Interviewer: The target is a bacterial subtilisin inhibitor domain-containing protein, with this sequence: MASLFASGLLAAPLIATGTASAAPPETDLVLAVYQEETGIESSRLTCDPAAGDHRAAQAACGEIEAAAGDFTQLAGTEPQVCTFDYRPVTVVAFGSWRGTPVQYVEEFPNRCVMEQETGTVFSF

The starting minibinder is: PESPRERFEERLERKLREFRRERRRRRRGRGSDSDAKRELRRFLRENMEDLKELMEEYRKEKRQ

Co-folded model of the target and the binder:
Amino acid sequence: MASLFASGLLAAPLIATGTASAAPPETDLVLAVYQEETGIESSRLTCDPAAGDHRAAQAACGEIEAAAGDFTQLAGTEPQVCTFDYRPVTVVAFGSWRGTPVQYVEEFPNRCVMEQETGTVFSF
Amino acid sequence: PESPRERFEERLERKLREFRRERRRRRRGRGSDSDAKRELRRFLRENMEDLKELMEEYRKEKRQ
Repeated sequence: MASLFASGLLAAPLIATGTASAAPPETDLVLAVYQEETGIESSRLTCDPAAGDHRAAQAACGEIEAAAGDFTQLAGTEPQVCTFDYRPVTVVAFGSWRGTPVQYVEEFPNRCVMEQETGTVFSF
Repeated sequence: PESPRERFEERLERKLREFRRERRRRRRGRGSDSDAKRELRRFLRENMEDLKELMEEYRKEKRQ
């Protein structure tokens, strides 16, 4: 008398294969511009989707994305002739770009140079 | 009472005015471009925690 037990494969529970994509990490920035002649101005900027009270939010988001969130790598605009006026502009960015902290400060000799170096990001 | 945006702007402006006043005082001696960048990085480092708190309050304002 030989009893043979067939080895059955244990069916592993099916894990739902639904996409495990988390929502994109947030891009949420506070931008500020200071010039002694005009005082301080600030703007809120979000991306994905582009929003906030930034006058050109979509363009600014694209410019930041082209720099991979590194404000020191902003491409700016086509070269233009700026005056040599020394009316220094300080720009500041705080917050996050796709979950990565942003802490940026820079000074430019005037607003023309600031816009040339940073595009629309600080023009709000 | 001031809005969070106004509080952030006022505090940041005061800090930047003070930073520039101190820089003008020091520039009676010669400065360089590398000194200027170093000074800006020091400003950010020294003020980051205070500004982050104000910035967080500012960010919450959009929820209205």

Designer: All structures and binding effects here are computed, and only experiments could confirm them.

Interviewer: The first design is E13D+L40Q. Binder E13, in helix 1, touches target Y34, G39 and I40, while L40, in helix 2, lies against target V105, E106 and E107. What happens?

Designer: The pair is predicted to weaken binding, so the start remains the baseline. D13 reaches only target I40, and Q40 only V105. A shorter acid and a polar replacement for leucine probably cover these strands less well, though their effects can't be separated.

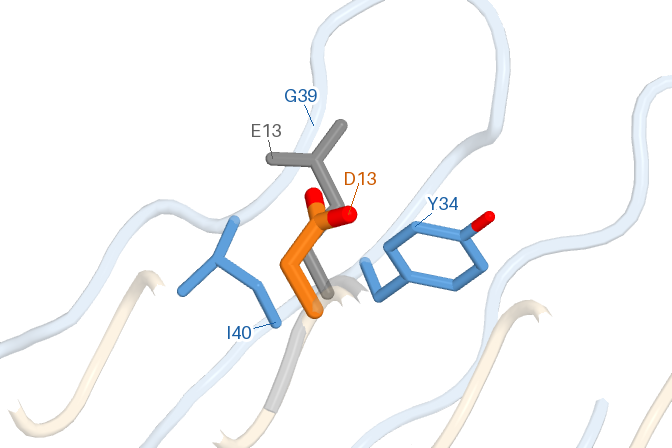
E13D is shown by target Y34, G39 and I40, with the old side chain gray, the new one orange and target residues blue. Here and below, any dashes link polar atoms that lie close in one sampled model; the text goes by what most predictions agree on, which may be fewer bonds.

Interviewer: What about L44F? That leucine rests on target F94, Q103, Y104 and V105.

Designer: It is predicted to be harmless, but no help, and isn't kept. The ring retains target F94 and V105 and trades Q103 and Y104 for V92, suggesting this patch accepts either hydrophobic shape.

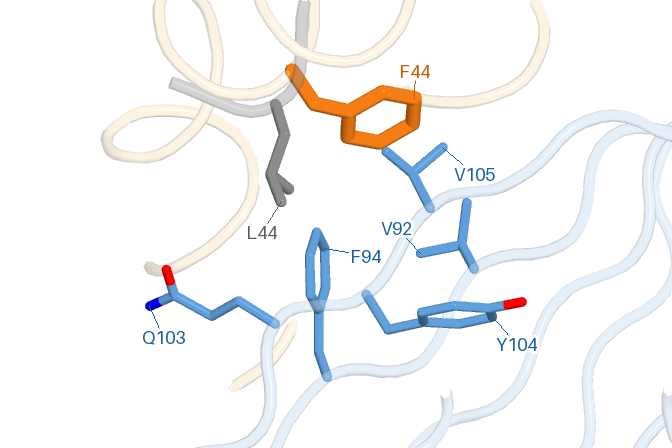
L44F is shown with target V92, F94, Q103, Y104 and V105.

Interviewer: In helix 1, binder R20 touches target Y34 and P88 and hydrogen-bonds to T90 and the P88 backbone. Both it and binder R23 form salt bridges with target E107. How does R20L+R23D fare?

Designer: It is expected to be a far weaker binder. L20 keeps only target Y34, and D23 has no lasting partner. Losing the hydrogen bonds and salt bridges together is the likely cost, and target E107 may also repel the new acid.

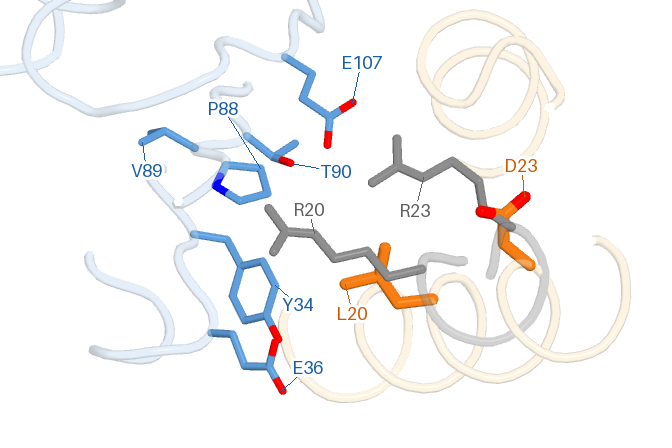
R20L+R23D is shown near target Y34, P88, T90 and E107.

Interviewer: Binder Y58, in helix 2, lies against target V30 and S42 and hydrogen-bonds to that serine. What does Y58T do?

Designer: It is predicted to weaken binding greatly. T58 makes no stable contact with the target. Threonine still has a hydroxyl, but presumably can't span the gap that the tyrosine ring fills.

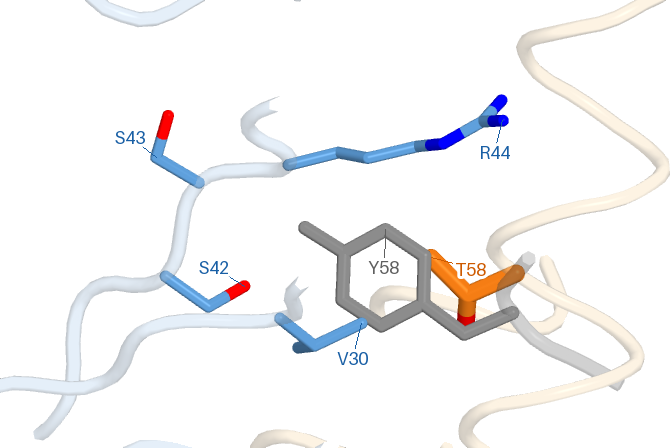
Y58T is shown with target V30, S42, S43 and R44.

Interviewer: And R20Y, replacing the arginine that meets target Y34, P88, T90 and E107?

Designer: Predicted binding is about the same, so the baseline stands. Y20 sits against target Y34 and E107 and still hydrogen-bonds to T90. Binder E13 and R17 also gain hydrogen bonds to the target backbone, which may help offset the lost salt bridge and P88 contacts.

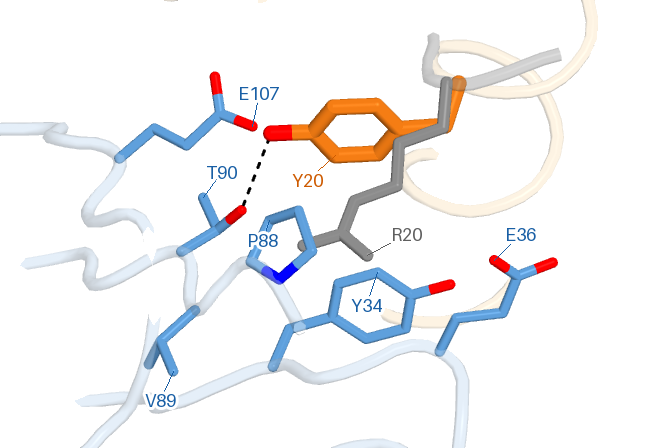
R20Y is shown among target Y34, P88, T90 and E107.

Interviewer: Next is M55H+R59V, in helix 2. M55 touches target V30 and F94. R59 pairs with target D28, and its backbone hydrogen-bonds to target R44, whose positive charge lies close to its own.

Designer: This is a poorer predicted binder. H55 leaves target F94 and hydrogen-bonds to S42 and R44, while V59 only grazes R44 and D53. The binder shifts, and its R5 and E9 lose their bonds to the target S42 backbone. Histidine's polar partners may draw it out of place, but either change could be responsible.

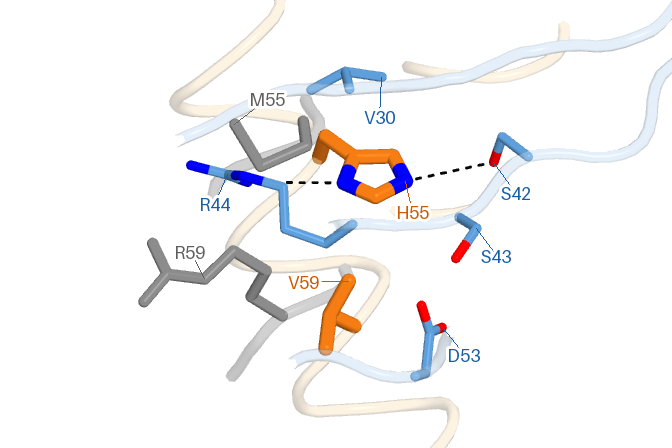
M55H+R59V is shown by target V30, S42, R44 and D53, with the old binder laid onto the new pose.

Interviewer: What if that methionine on target V30 and F94 changes alone, as M55A?

Designer: That is predicted to strengthen binding, and it becomes the baseline. A55 still touches both residues, while binder R5 gains a hydrogen bond to target S42, L12 reaches target V92 and R59 reaches target V30. A small nonpolar side chain may let both helices settle better against the strands.

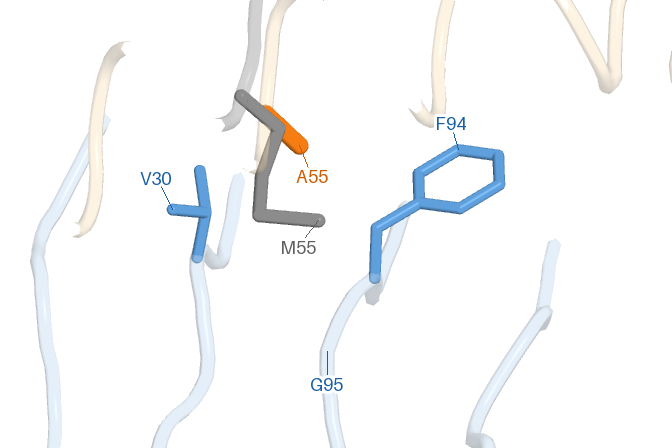
M55A is shown with target V30, F94 and G95.

Interviewer: In this baseline's helix 2, K37 forms a salt bridge with target E106, and M48 touches target Q103. How does K37N+M48Y compare?

Designer: It is expected to bind about as well, and neither change is kept. N37 touches target E106 and hydrogen-bonds to the E107 backbone, while Y48 adds target F94. These gains may simply balance the lost salt bridge.

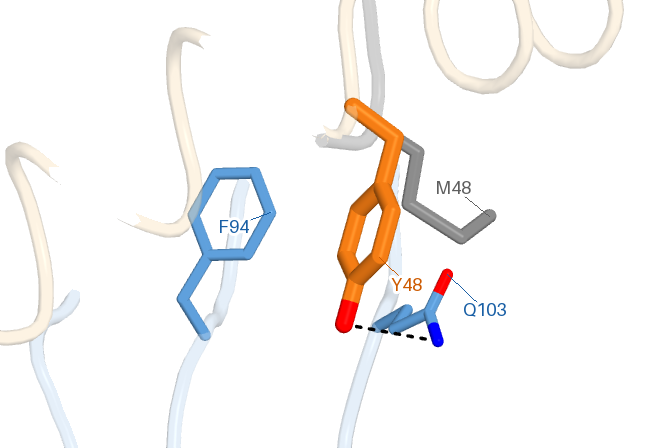
M48Y is shown beside target F94 and Q103.

Interviewer: What about Y58Q, at the tyrosine on target V30 and S42?

Designer: The design is predicted to bind much more weakly. Q58 only brushes those residues. Glutamine is longer than threonine and can form hydrogen bonds, so the missing ingredient seems to be a broad, rigid ring holding the polar group in place.

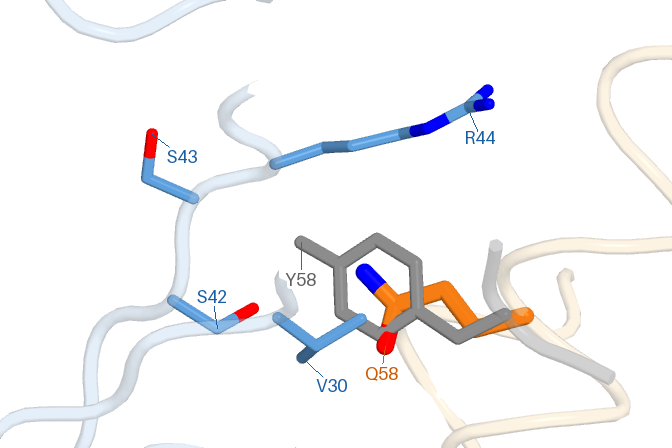
Y58Q is shown near target V30, S42, S43 and R44.

Interviewer: Binder E9, in helix 1, touches target I40 and hydrogen-bonds to the backbone and side chain of S42. What follows from E9M?

Designer: It is predicted to be very harmful. M9 lies along target I40, E41 and S42, but the hydrogen bonds are gone, as is the one from binder R5 to the S42 side chain. Nonpolar contact apparently can't replace a carboxylate that satisfies this strand's polar groups.

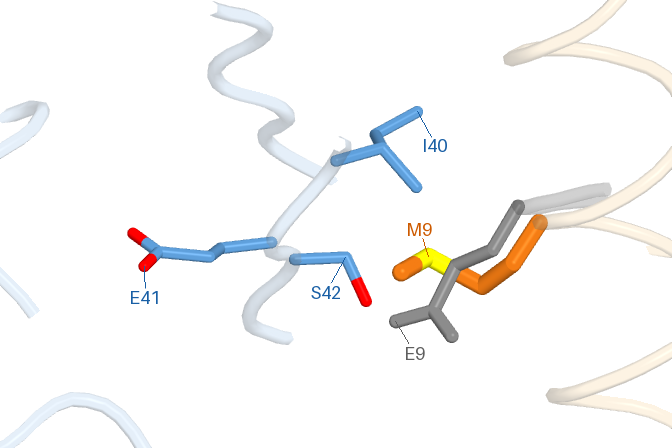
E9M is shown with target I40, E41 and S42.

Interviewer: And R20K, at the arginine contacting target Y34, P88, T90 and E107?

Designer: The change is predicted to be neutral, and arginine stays. Lysine loses target P88 but keeps the Y34 contact, the T90 hydrogen bond and the E107 salt bridge. As with tyrosine, P88 looks dispensable while the bond to T90 remains.

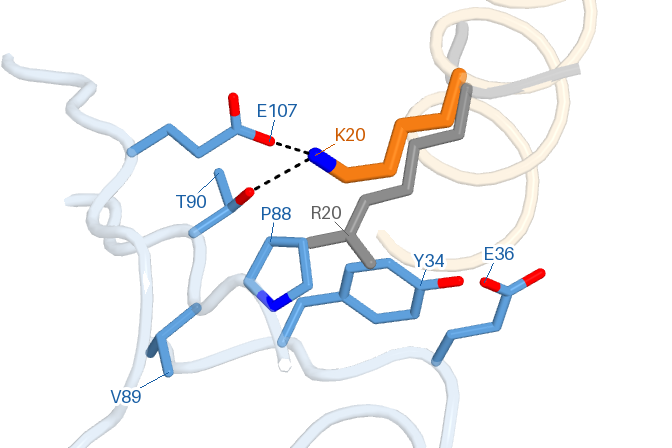
R20K is shown by target Y34, P88, T90 and E107.

Interviewer: A helical turn away, binder R17 leans on target Y34 and hydrogen-bonds to it. What does R17M do?

Designer: It leaves predicted binding essentially unchanged and isn't adopted. M17 still touches target Y34 without the hydrogen bond, which suggests that bond adds little.

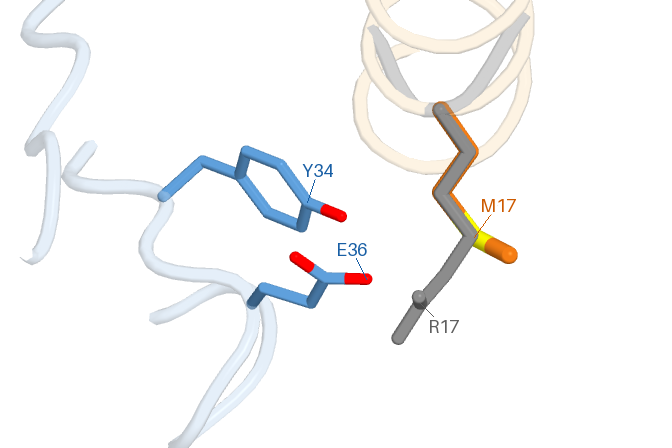
R17M is shown with target Y34 and E36.

Interviewer: Consider R59L+K62E, near the end of helix 2. R59 now touches target D28, L29 and V30, with its salt bridge to D28 and backbone bond to R44. K62 has no regular target partner.

Designer: This design is predicted to bind more tightly, so both changes join M55A in the baseline. L59 lies against target D28, L29, V30 and R44. E62 touches R44 and takes over the backbone hydrogen bond, and binder R63 reaches target P24. Less positive charge around target R44 plausibly helps, though neither change can be credited alone.

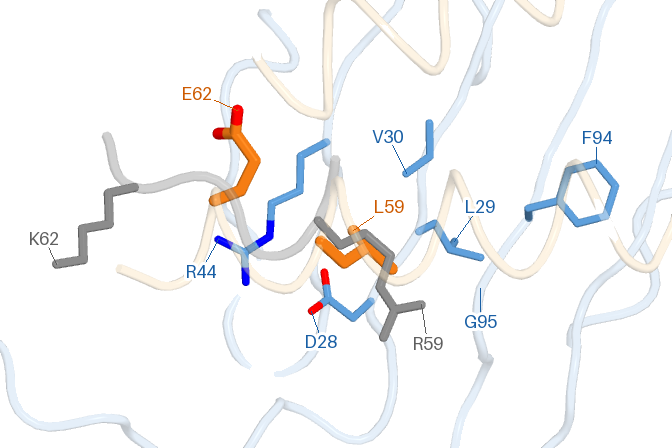
R59L+K62E is shown near target D28, L29, V30 and R44.

Interviewer: How about K37R, at the lysine paired with target E106?

Designer: It is expected to be neither a stronger nor a weaker binder, so lysine stays. R37 holds no consistent target contact, implying that the salt bridge matters little.

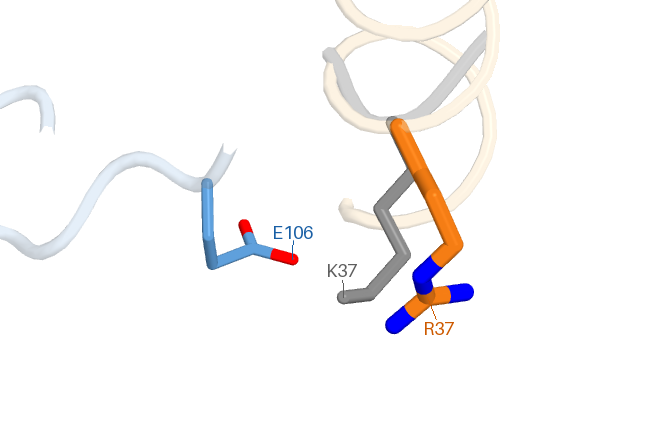
K37R is shown with target E106.

Interviewer: Binder L51, in helix 2, rests on target F94. What happens with L51H?

Designer: It is a much poorer predicted binder. H51 still touches F94, so that contact alone doesn't explain the drop. Binder L44 and K52 both lose their contact with that ring, and a polar imidazole may suit this hydrophobic cluster badly.

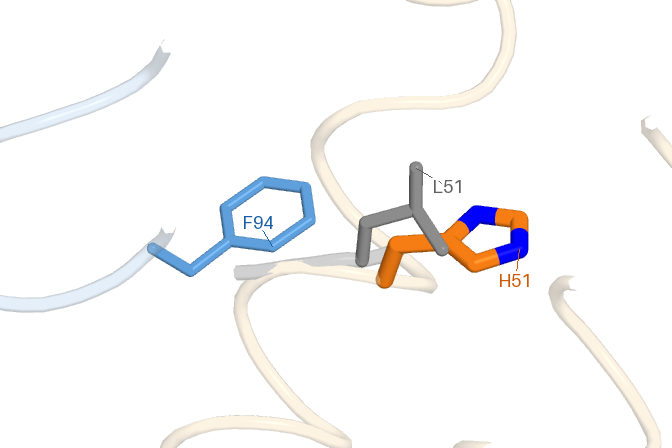
L51H is shown beside target F94.

Interviewer: And R20F+Y58W? R20 meets target Y34, P88, T90 and E107, and Y58 meets target V30 and S42.

Designer: Together they are predicted to weaken binding, and the baseline holds. F20 touches target Y34 and E107 but can't hydrogen-bond to T90. W58 spreads over target V30, S42, S43 and R44 without bonding to S42, and binder E9 loses its bond to that serine's backbone. The missing hydrogen bonds are a likely cause, but each change's share is unclear.

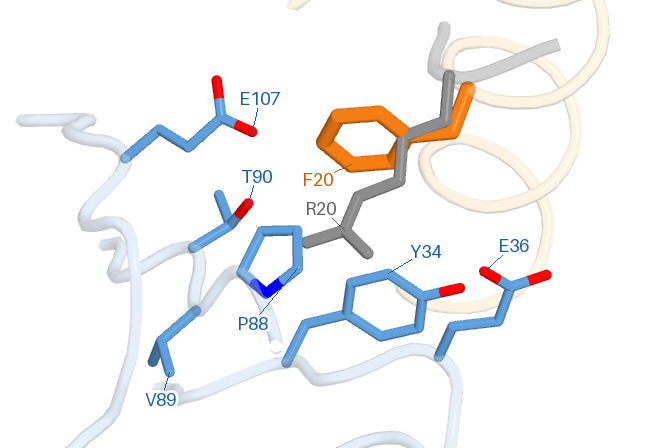
R20F is shown among target Y34, P88, T90 and E107.

Interviewer: Which design is best overall?

Designer: M55A+R59L+K62E, which is predicted to bind more tightly than the start and has a confidently modelled interface. Its sequence is: PESPRERFEERLERKLREFRRERRRRRRGRGSDSDAKRELRRFLRENMEDLKELAEEYLKEERQ

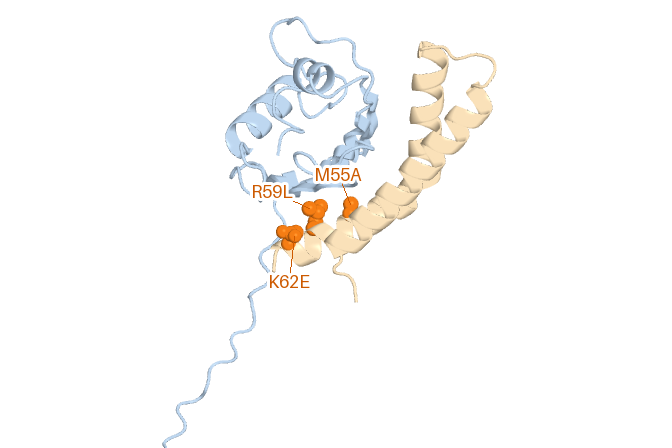
The whole final complex is shown with the target pale blue, the binder pale orange and the side chains of M55A+R59L+K62E as orange spheres.

Interviewer: So what does this target want from a binder?

Designer: The predictions favor two helices lying across its strands, with binder E9, L51 and Y58 as the clearest anchors. That means a carboxylate at 9 to hydrogen-bond with target S42, a nonpolar side chain at 51 against target F94, and a tyrosine at 58 to cover target V30 and bond to S42. They also favor a small alanine at 55, and leucine at 59 together with glutamate at 62 near target R44.

Binder position 20 accepts arginine, lysine or tyrosine, all of which hydrogen-bond to target T90. Positions 17, 37, 44 and 48 tolerate the changes tried.

The predictions argue against removing the hydrogen bonds at 9, putting histidine at 51, or replacing the ring at 58 with a smaller polar group. They also disfavor E13D+L40Q, R20L+R23D, M55H+R59V and R20F+Y58W, though those warnings apply to the pairs rather than to any one change.